# Side-chain choices in a minibinder for translation initiation factor 1

The target is translation initiation factor 1 from Fibrobacter: MSEPRSTLVFATGVGRIKEEKPKAERPQGDGVVRIQLKRMGGGKMLSVVTGVPLDEDELKELARALKQKCGVGGSVKDFNIEIQGDKRNILKLELEKKGYLVKLSGD

The starting design is a 92-residue minibinder: SRKRRELLRLMEELVAVLDKLNAGPSRALERRAEEIKRRMGEILGGKPRHARRIDFYVRGYRQPGVDEEMKQRVRKQAAIFIDNALAEMAAQ

Predicted complex (target, then binder):
């Protein structure tokens, strides 16, 4: 029996629902957004964006915009943005347009 | 615009305070930096994401061993952020 009032239970009765875990806190970062390559199985690559000072919902919005610019799939995981392929140069340009200081790993 | 001039002036004052803090600790200068960050955030509409972004630049500027090239890169990116945030406000 799922009801719209489950919000009140969360506000008052912490012990009623025990399935949700505290999310990892957003990392503070050091003032630099970094983009790394991660090798996947089958020779596939991911571009991993780390250090963005955004909460999870904000990161999902950013990830959507970056995926559109790169023309590929991707996701948000553990406060990092993962983009299919080696898109480091496109990602650097787009993040710099948004005012982020960006460094590429593996340079 | 008047907001842009004020924000850039506050950014330059903040930079001067941060340079002094990089040279040595001061509670008074820490408080001044917080006041400047708060004022910048207010001008930008009081949004938490903007406050986090300003803090992000301050952390970059204060990194141990930061050199003049890195300081200039942080300042450049902060100015881009300021222009983007003002453009967002104008387009709301």
């Amino acid at each position: 029996m799922s009801e719209p009032r489950s919000t009140l239970v969360f506000a008052t009765g912490v012990g009623r629902i025990k399935e949700e875990k505290p999310k990892a806190e957003r990392p503070q970062g050091d003032g630099v957004v970094r983009i790394q390559l991660k090798r996947m199985g089958g020779g596939k690559m991911l571009s991993v964006v780390t250090g963005v000072p955004l909460d999870e919902d904000e990161l999902k919005e950013l990830a959507r915009a970056l995926k559109q610019k790169c023309g590929v799939g991707g996701s948000v995981k553990d406060f990092n943005i993962e983009i299919q392929g080696d898109k480091r140069n496109i990602l650097k340009l787009e993040l710099e347009k948004k005012g982020y200081l960006v460094k590429l790993s593996g340079d | 615009s008047r907001k842009r001039r004020e924000l850039l002036r506050l950014m330059e004052e903040l930079v001067a305070v941060l340079d002094k803090l990089n040279a040595g600790p001061s509670r008074a200068l820490e408080r001044r930096a917080e006041e400047i960050k708060r004022r910048m955030g207010e001008i930008l509409g009081g949004k938490p994401r903007h406050a986090r972004r300003i803090d992000f630049y301050v952390r970059g500027y204060r990194q141990p061993g930061v050199d003049e090239e890195m300081k200039q890169r942080v300042r450049k990116q902060a100015a881009i952020f300021i222009d983007n945030a003002l453009a967002e406000m104008a387009a709301q």

The site consists mostly of target loops: Q28 to V32, P53 to D55 with nearby helical E58, and G99 to L101, which follows the helical residues E96 to K98. The binder covers it with helices 3 and 4 and their connecting loop. All structures and outcomes here are computed, and none is measured experimentally. Each variant is built on and compared with the incumbent, the best design so far.

## Q77N

Binder Q77, in helix 4, rests against target G99, Y100 and L101 and hydrogen-bonds to the Y100 backbone. Shortening it to asparagine is predicted to be very harmful. N77 still meets G99 and Y100 but loses L101 and the hydrogen bond. Since the amide group remains, the likely problem is reach.

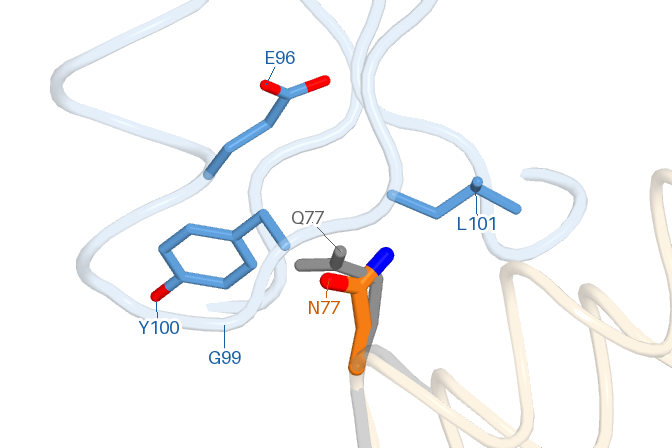
Q77N is shown with the old side chain in gray, the new one in orange and target E96, G99, Y100 and L101 in blue. Only one of the repeated predictions is pictured each time, with dashes for its possible hydrogen bonds; the text follows the consensus of the predictions, so the two can differ.

## Q77I

Isoleucine next replaces the same glutamine along the target's G99 to L101 loop. This variant is a far poorer predicted binder. Like asparagine, I77 keeps only G99 and Y100, suggesting that hydrophobicity cannot compensate for a short, branched shape.

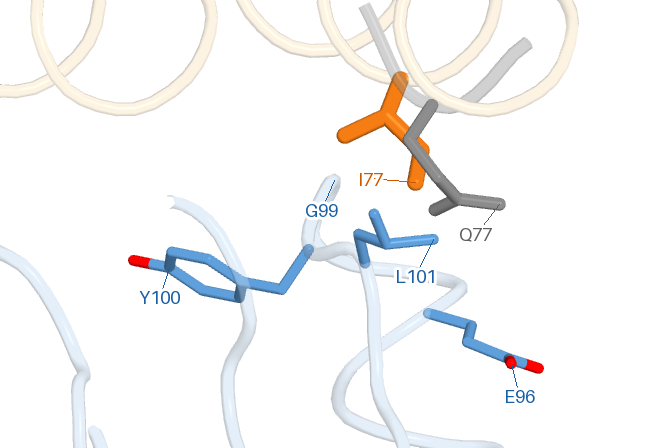
Q77I is shown beside target E96, G99, Y100 and L101.

## R73N

In helix 4, binder R73 lies against target L101 and hydrogen-bonds to the V102 backbone. Asparagine here is predicted to be harmful, so the starting design remains the incumbent. N73 only grazes L101 and is probably too short to reach the backbone. A new contact between binder M70 and target V32 apparently does not offset the loss.

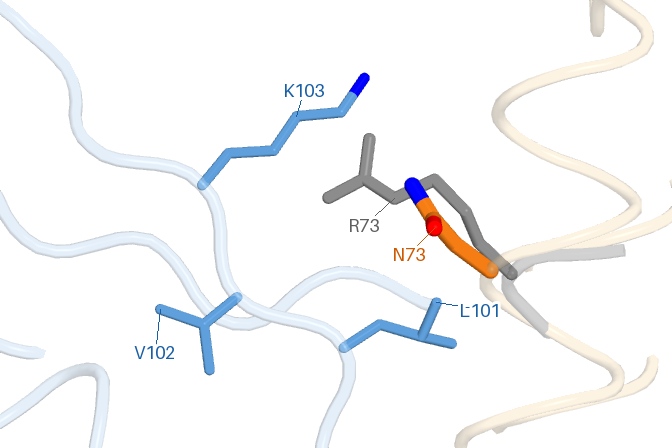
R73N appears with target L101, V102 and K103.

## R52K/F81Y

Binder R52, in helix 3, forms a salt bridge with target E58 while sitting near the positive target R26. Binder F81, in helix 4, just brushes target G99. The double mutant is a better predicted binder and becomes the incumbent. K52 has the same charged neighbors as the arginine, and Y81 makes only glancing contact with target K98 and G99. These contacts do not explain the gain, and neither mutation can be credited alone.

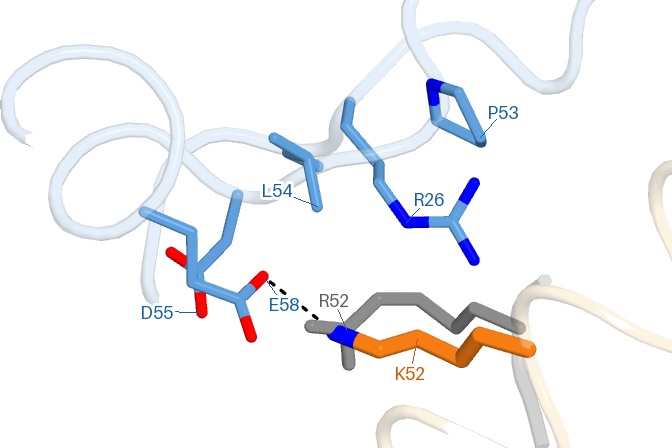
R52K is shown among target R26, P53, L54, D55 and E58.

## Q63K

From the binder's connecting loop, Q63 touches target D30 and hydrogen-bonds to its backbone. Lysine is predicted to be very harmful and is not kept. K63 gains a salt bridge with D30 but gives up the backbone bond and approaches target R34. Binder R59 also loses its bond to the target Q28 backbone. Repulsion from R34 and the lost bonds may outweigh the new charge pair.

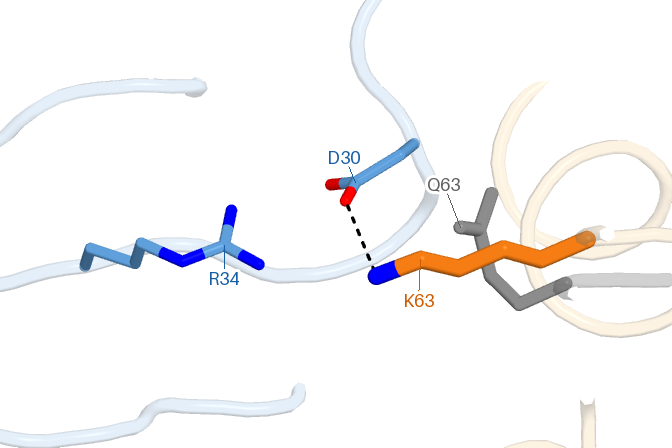
Q63K is shown with target D30 and R34.

## K52E

This mutation reverses the charge of binder K52, which pairs with target E58 and lies near target R26. The result is a poorer predicted binder, and lysine stays. E52 forms a salt bridge with R26 in place of E58, while binder V74 loses contact with target L101. Of the two charged partners, E58 seems the more valuable.

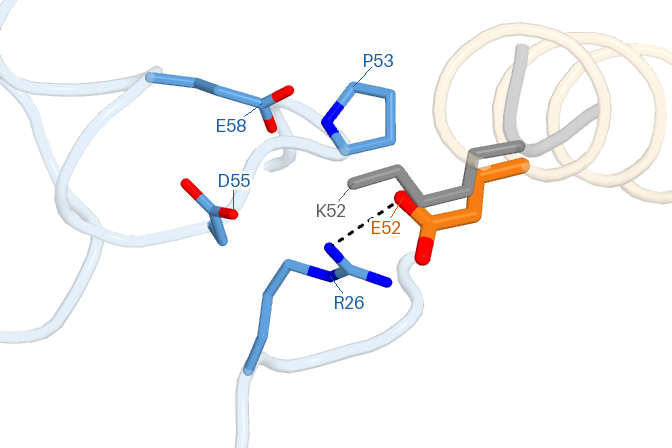
K52E appears among target R26, P53, D55 and E58.

## F56A

The ring of binder F56, in helix 3, spreads across target G31, V32, V33, P53 and Y100. Cutting it back to alanine is predicted to be helpful, and F56A joins R52K/F81Y in the incumbent.

A56 touches only P53, but contacts shift elsewhere. Binder K52 adds a salt bridge to target D55, binder R53 bonds to the target G99 backbone, and binder Y57 meets target L101. In exchange, binder R59 and Q63 lose their bonds to the target Q28 and D30 backbones, and binder M70 leaves L101. The ring may have kept the helix from settling against the site: a side chain with many neighbors does not necessarily fit well.

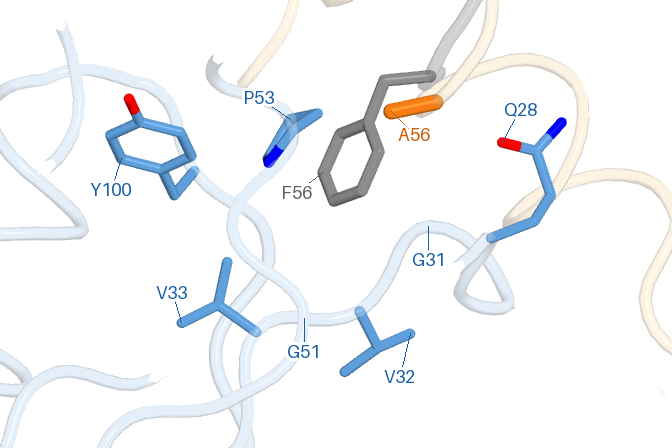
F56A is shown with target residues including G31, V32, V33, P53 and Y100.

## K52L/Y81N

Binder K52 now pairs with target D55 and E58, while binder Y81 skims target K98 and G99. Changing them to leucine and asparagine gives a far poorer predicted binder, which is set aside. The variant cannot be placed reliably on the target, so its contacts are unknown. Leucine's inability to form salt bridges is a plausible cause, although Y81N may contribute.

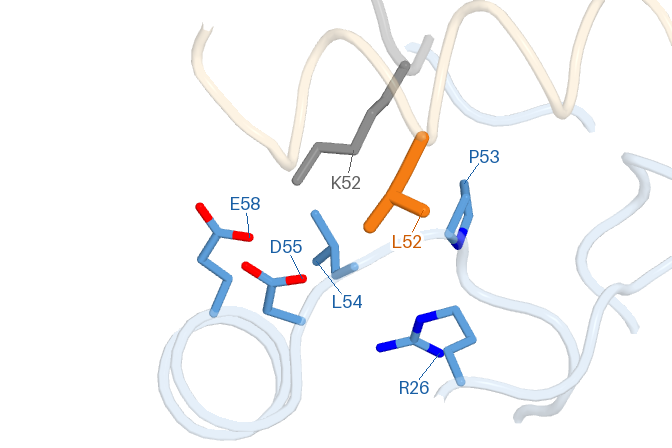
K52L appears with target R26, P53, L54, D55 and E58.

## R39K/Q77K

Binder R39, in helix 2, has no consistent target contact. Binder Q77 lies along target G99 to L101 and now bonds to the backbones of E96 and Y100. Lysine at both positions is predicted to be very harmful, leaving the incumbent unchanged. No dependable binding arrangement emerges. A charge at the closely packed position 77 is the likelier cause, but the variant does not separate the two mutations.

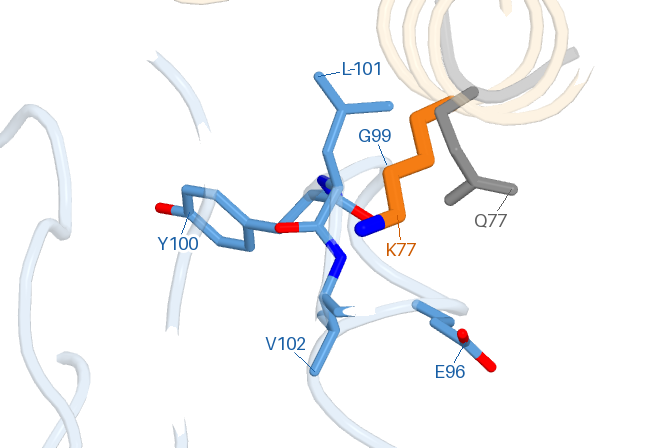
Q77K is shown near target E96 and G99 to V102, with the variant laid onto the earlier design's pose.

## V74I/Q77M

Binder V74, in helix 4, touches target L101, and nearby Q77 supplies both packing and backbone hydrogen bonds. Substituting isoleucine and methionine is predicted to be harmless, though without a gain the pair is not adopted. I74 keeps the L101 contact, and M77 lies against target E96, G99, Y100 and L101 without the glutamine's bonds. Alongside the other variants at 77, this suggests that a long, uncharged side chain matters more than the amide, although I74 may compensate.

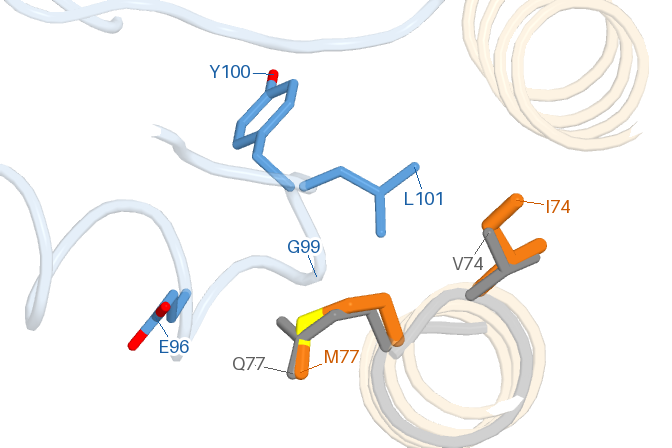
V74I/Q77M is shown beside target E96, G99, Y100 and L101.

## G60A

Binder G60, in helix 3, makes a backbone-to-backbone hydrogen bond with target D30. Adding a methyl group yields a better predicted binder, and G60A is carried forward. A60 preserves the bond and gains contact with target G31. Binder R59 regains the target Q28 backbone, and binder M70 returns to target L101. Alanine probably fills a small gap, and it may also steady the helix.

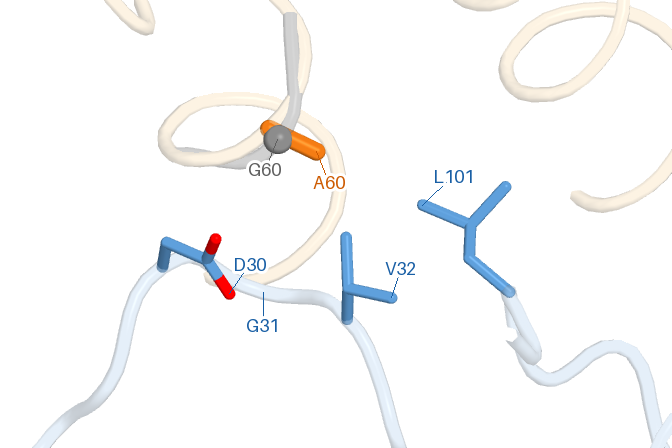
G60A appears with target D30, G31, V32 and L101.

## A60I

Isoleucine enlarges binder A60, which sits against target G31 and bonds to the D30 backbone. The mutation is predicted to be very harmful, so alanine is retained. I60 reaches target G31, V32 and L101, but the D30 bond disappears, as do the restored contacts of binder R59 and M70. The extra bulk likely pries the backbones apart.

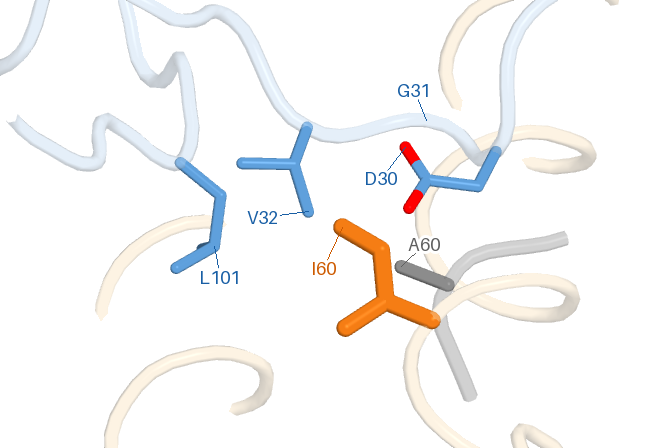
A60I is shown against target D30, G31, V32 and L101.

## I80E

Binder I80, in helix 4, covers target G99. With glutamate there, the variant is a far poorer predicted binder and is dropped. E80 leaves G99 and scarcely reaches target E96, and the same R59 and M70 contacts are lost again. Glycine exposes a patch of backbone that probably suits a nonpolar cover better than a carboxylate, especially near the acidic E96.

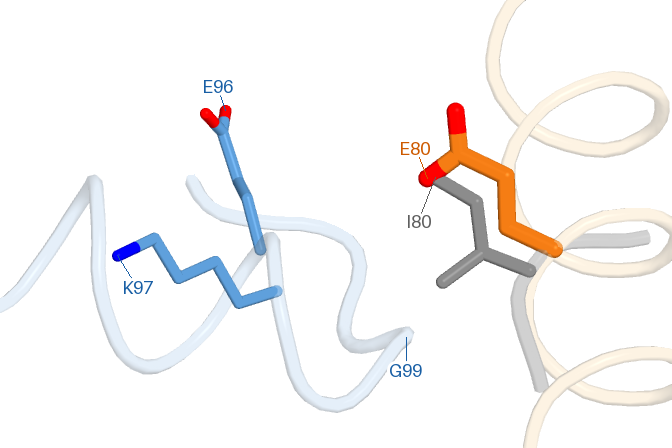
I80E appears beside target E96, K97 and G99.

## R53Q

Binder R53, in helix 3, hydrogen-bonds to the backbones of target K98 and G99, and both bonds to and leans on target Y100. Glutamine is predicted to be harmless, but it does not displace the incumbent. Q53 retains only the packing against Y100. New contacts from binder K52 to target P53 and from binder R73 to target L101 may balance the lost bonds.

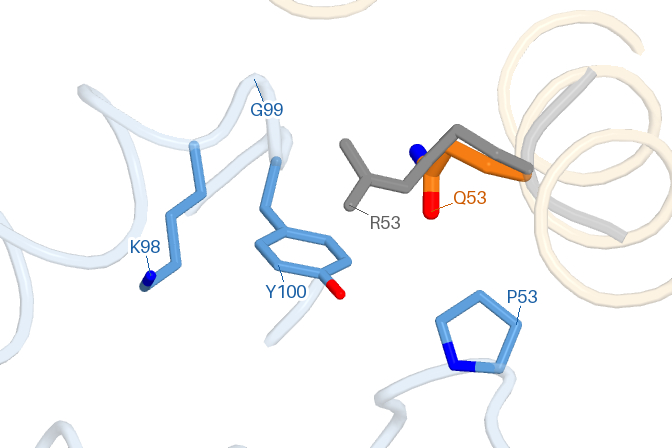
R53Q is shown with target P53, K98, G99 and Y100.

## R49M

Also in helix 3, binder R49 rests on target L54 and E58. The change to methionine is predicted to be harmless, and the incumbent stands. M49 keeps L54 alone, which suggests that the arginine's nonpolar stem matters more here than its charge.

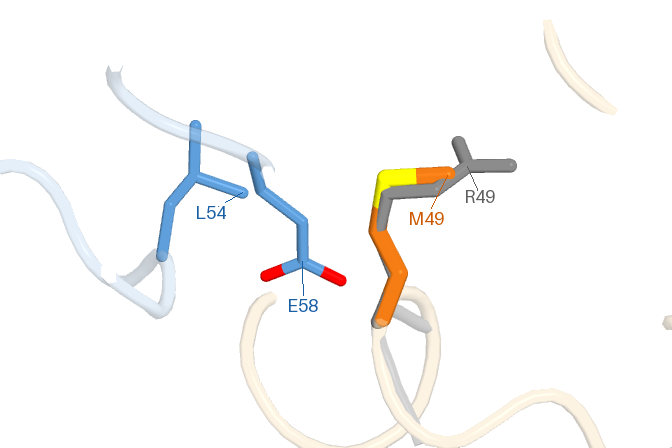
R49M appears next to target L54 and E58.

## Q63K/I80Q

Binder Q63 touches target D30, and binder I80 covers target G99. Replacing them with lysine and glutamine is predicted to be very harmful, and the pair is rejected. The modelled complex is too uncertain for contacts to be assigned. Q63K alone fares badly in an earlier incumbent and could account for the loss, so the effect of I80Q remains unresolved.

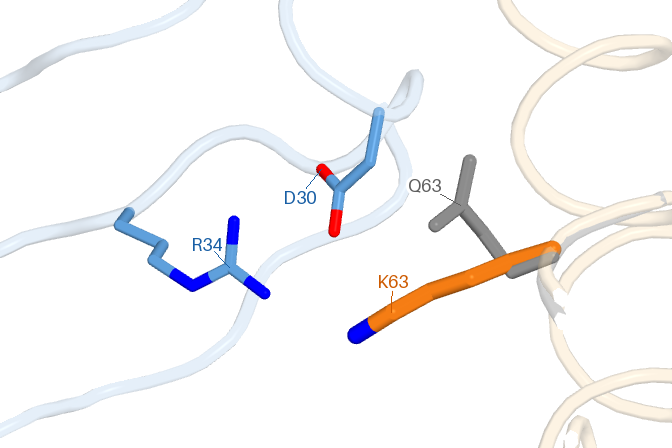
Q63K is shown near target D30 and R34, with the variant superimposed on the earlier design's pose.

## R52K/F56A/G60A/F81Y

The best design carries these four mutations. It is a far better predicted binder than the start, and its interface is modelled with confidence.

Its sequence is: SRKRRELLRLMEELVAVLDKLNAGPSRALERRAEEIKRRMGEILGGKPRHAKRIDAYVRAYRQPGVDEEMKQRVRKQAAIYIDNALAEMAAQ

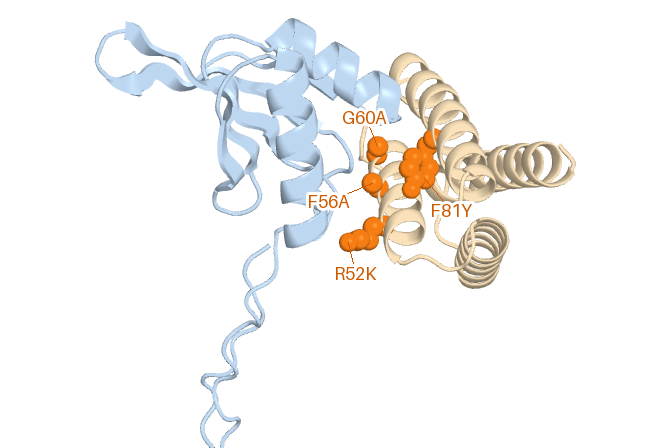
The final complex shows the target in pale blue and the binder in pale orange, with side chains that differ from the start as orange spheres.

## What the target wants from a binder

In helix 3, the predictions favor a positive residue at 52, facing target D55 and E58, and alanines at 56 and 60, against target P53 and G31. Much of the recognition involves the target's backbone: binder Y57 bonds to G99, R59 to Q28 and G29, A60 to D30 and, from helix 4, N84 to K97. Binder positions 49 and 53 each tolerate a neutral replacement that preserves some packing.

In helix 4, they favor a long, uncharged residue at 77, either glutamine or, alongside I74, methionine. They also favor nonpolar isoleucine at 80 over target G99, and the reach of arginine at 73, which pairs with target E96 in the final design. Binder M70 and V74 give target L101 hydrophobic neighbors.

The predictions argue against bulk at binder positions 56 and 60, short side chains at 73 and 77, negative charge at 52 and 80, and lysine in place of glutamine at 63, where pairing with target D30 also means approaching target R34.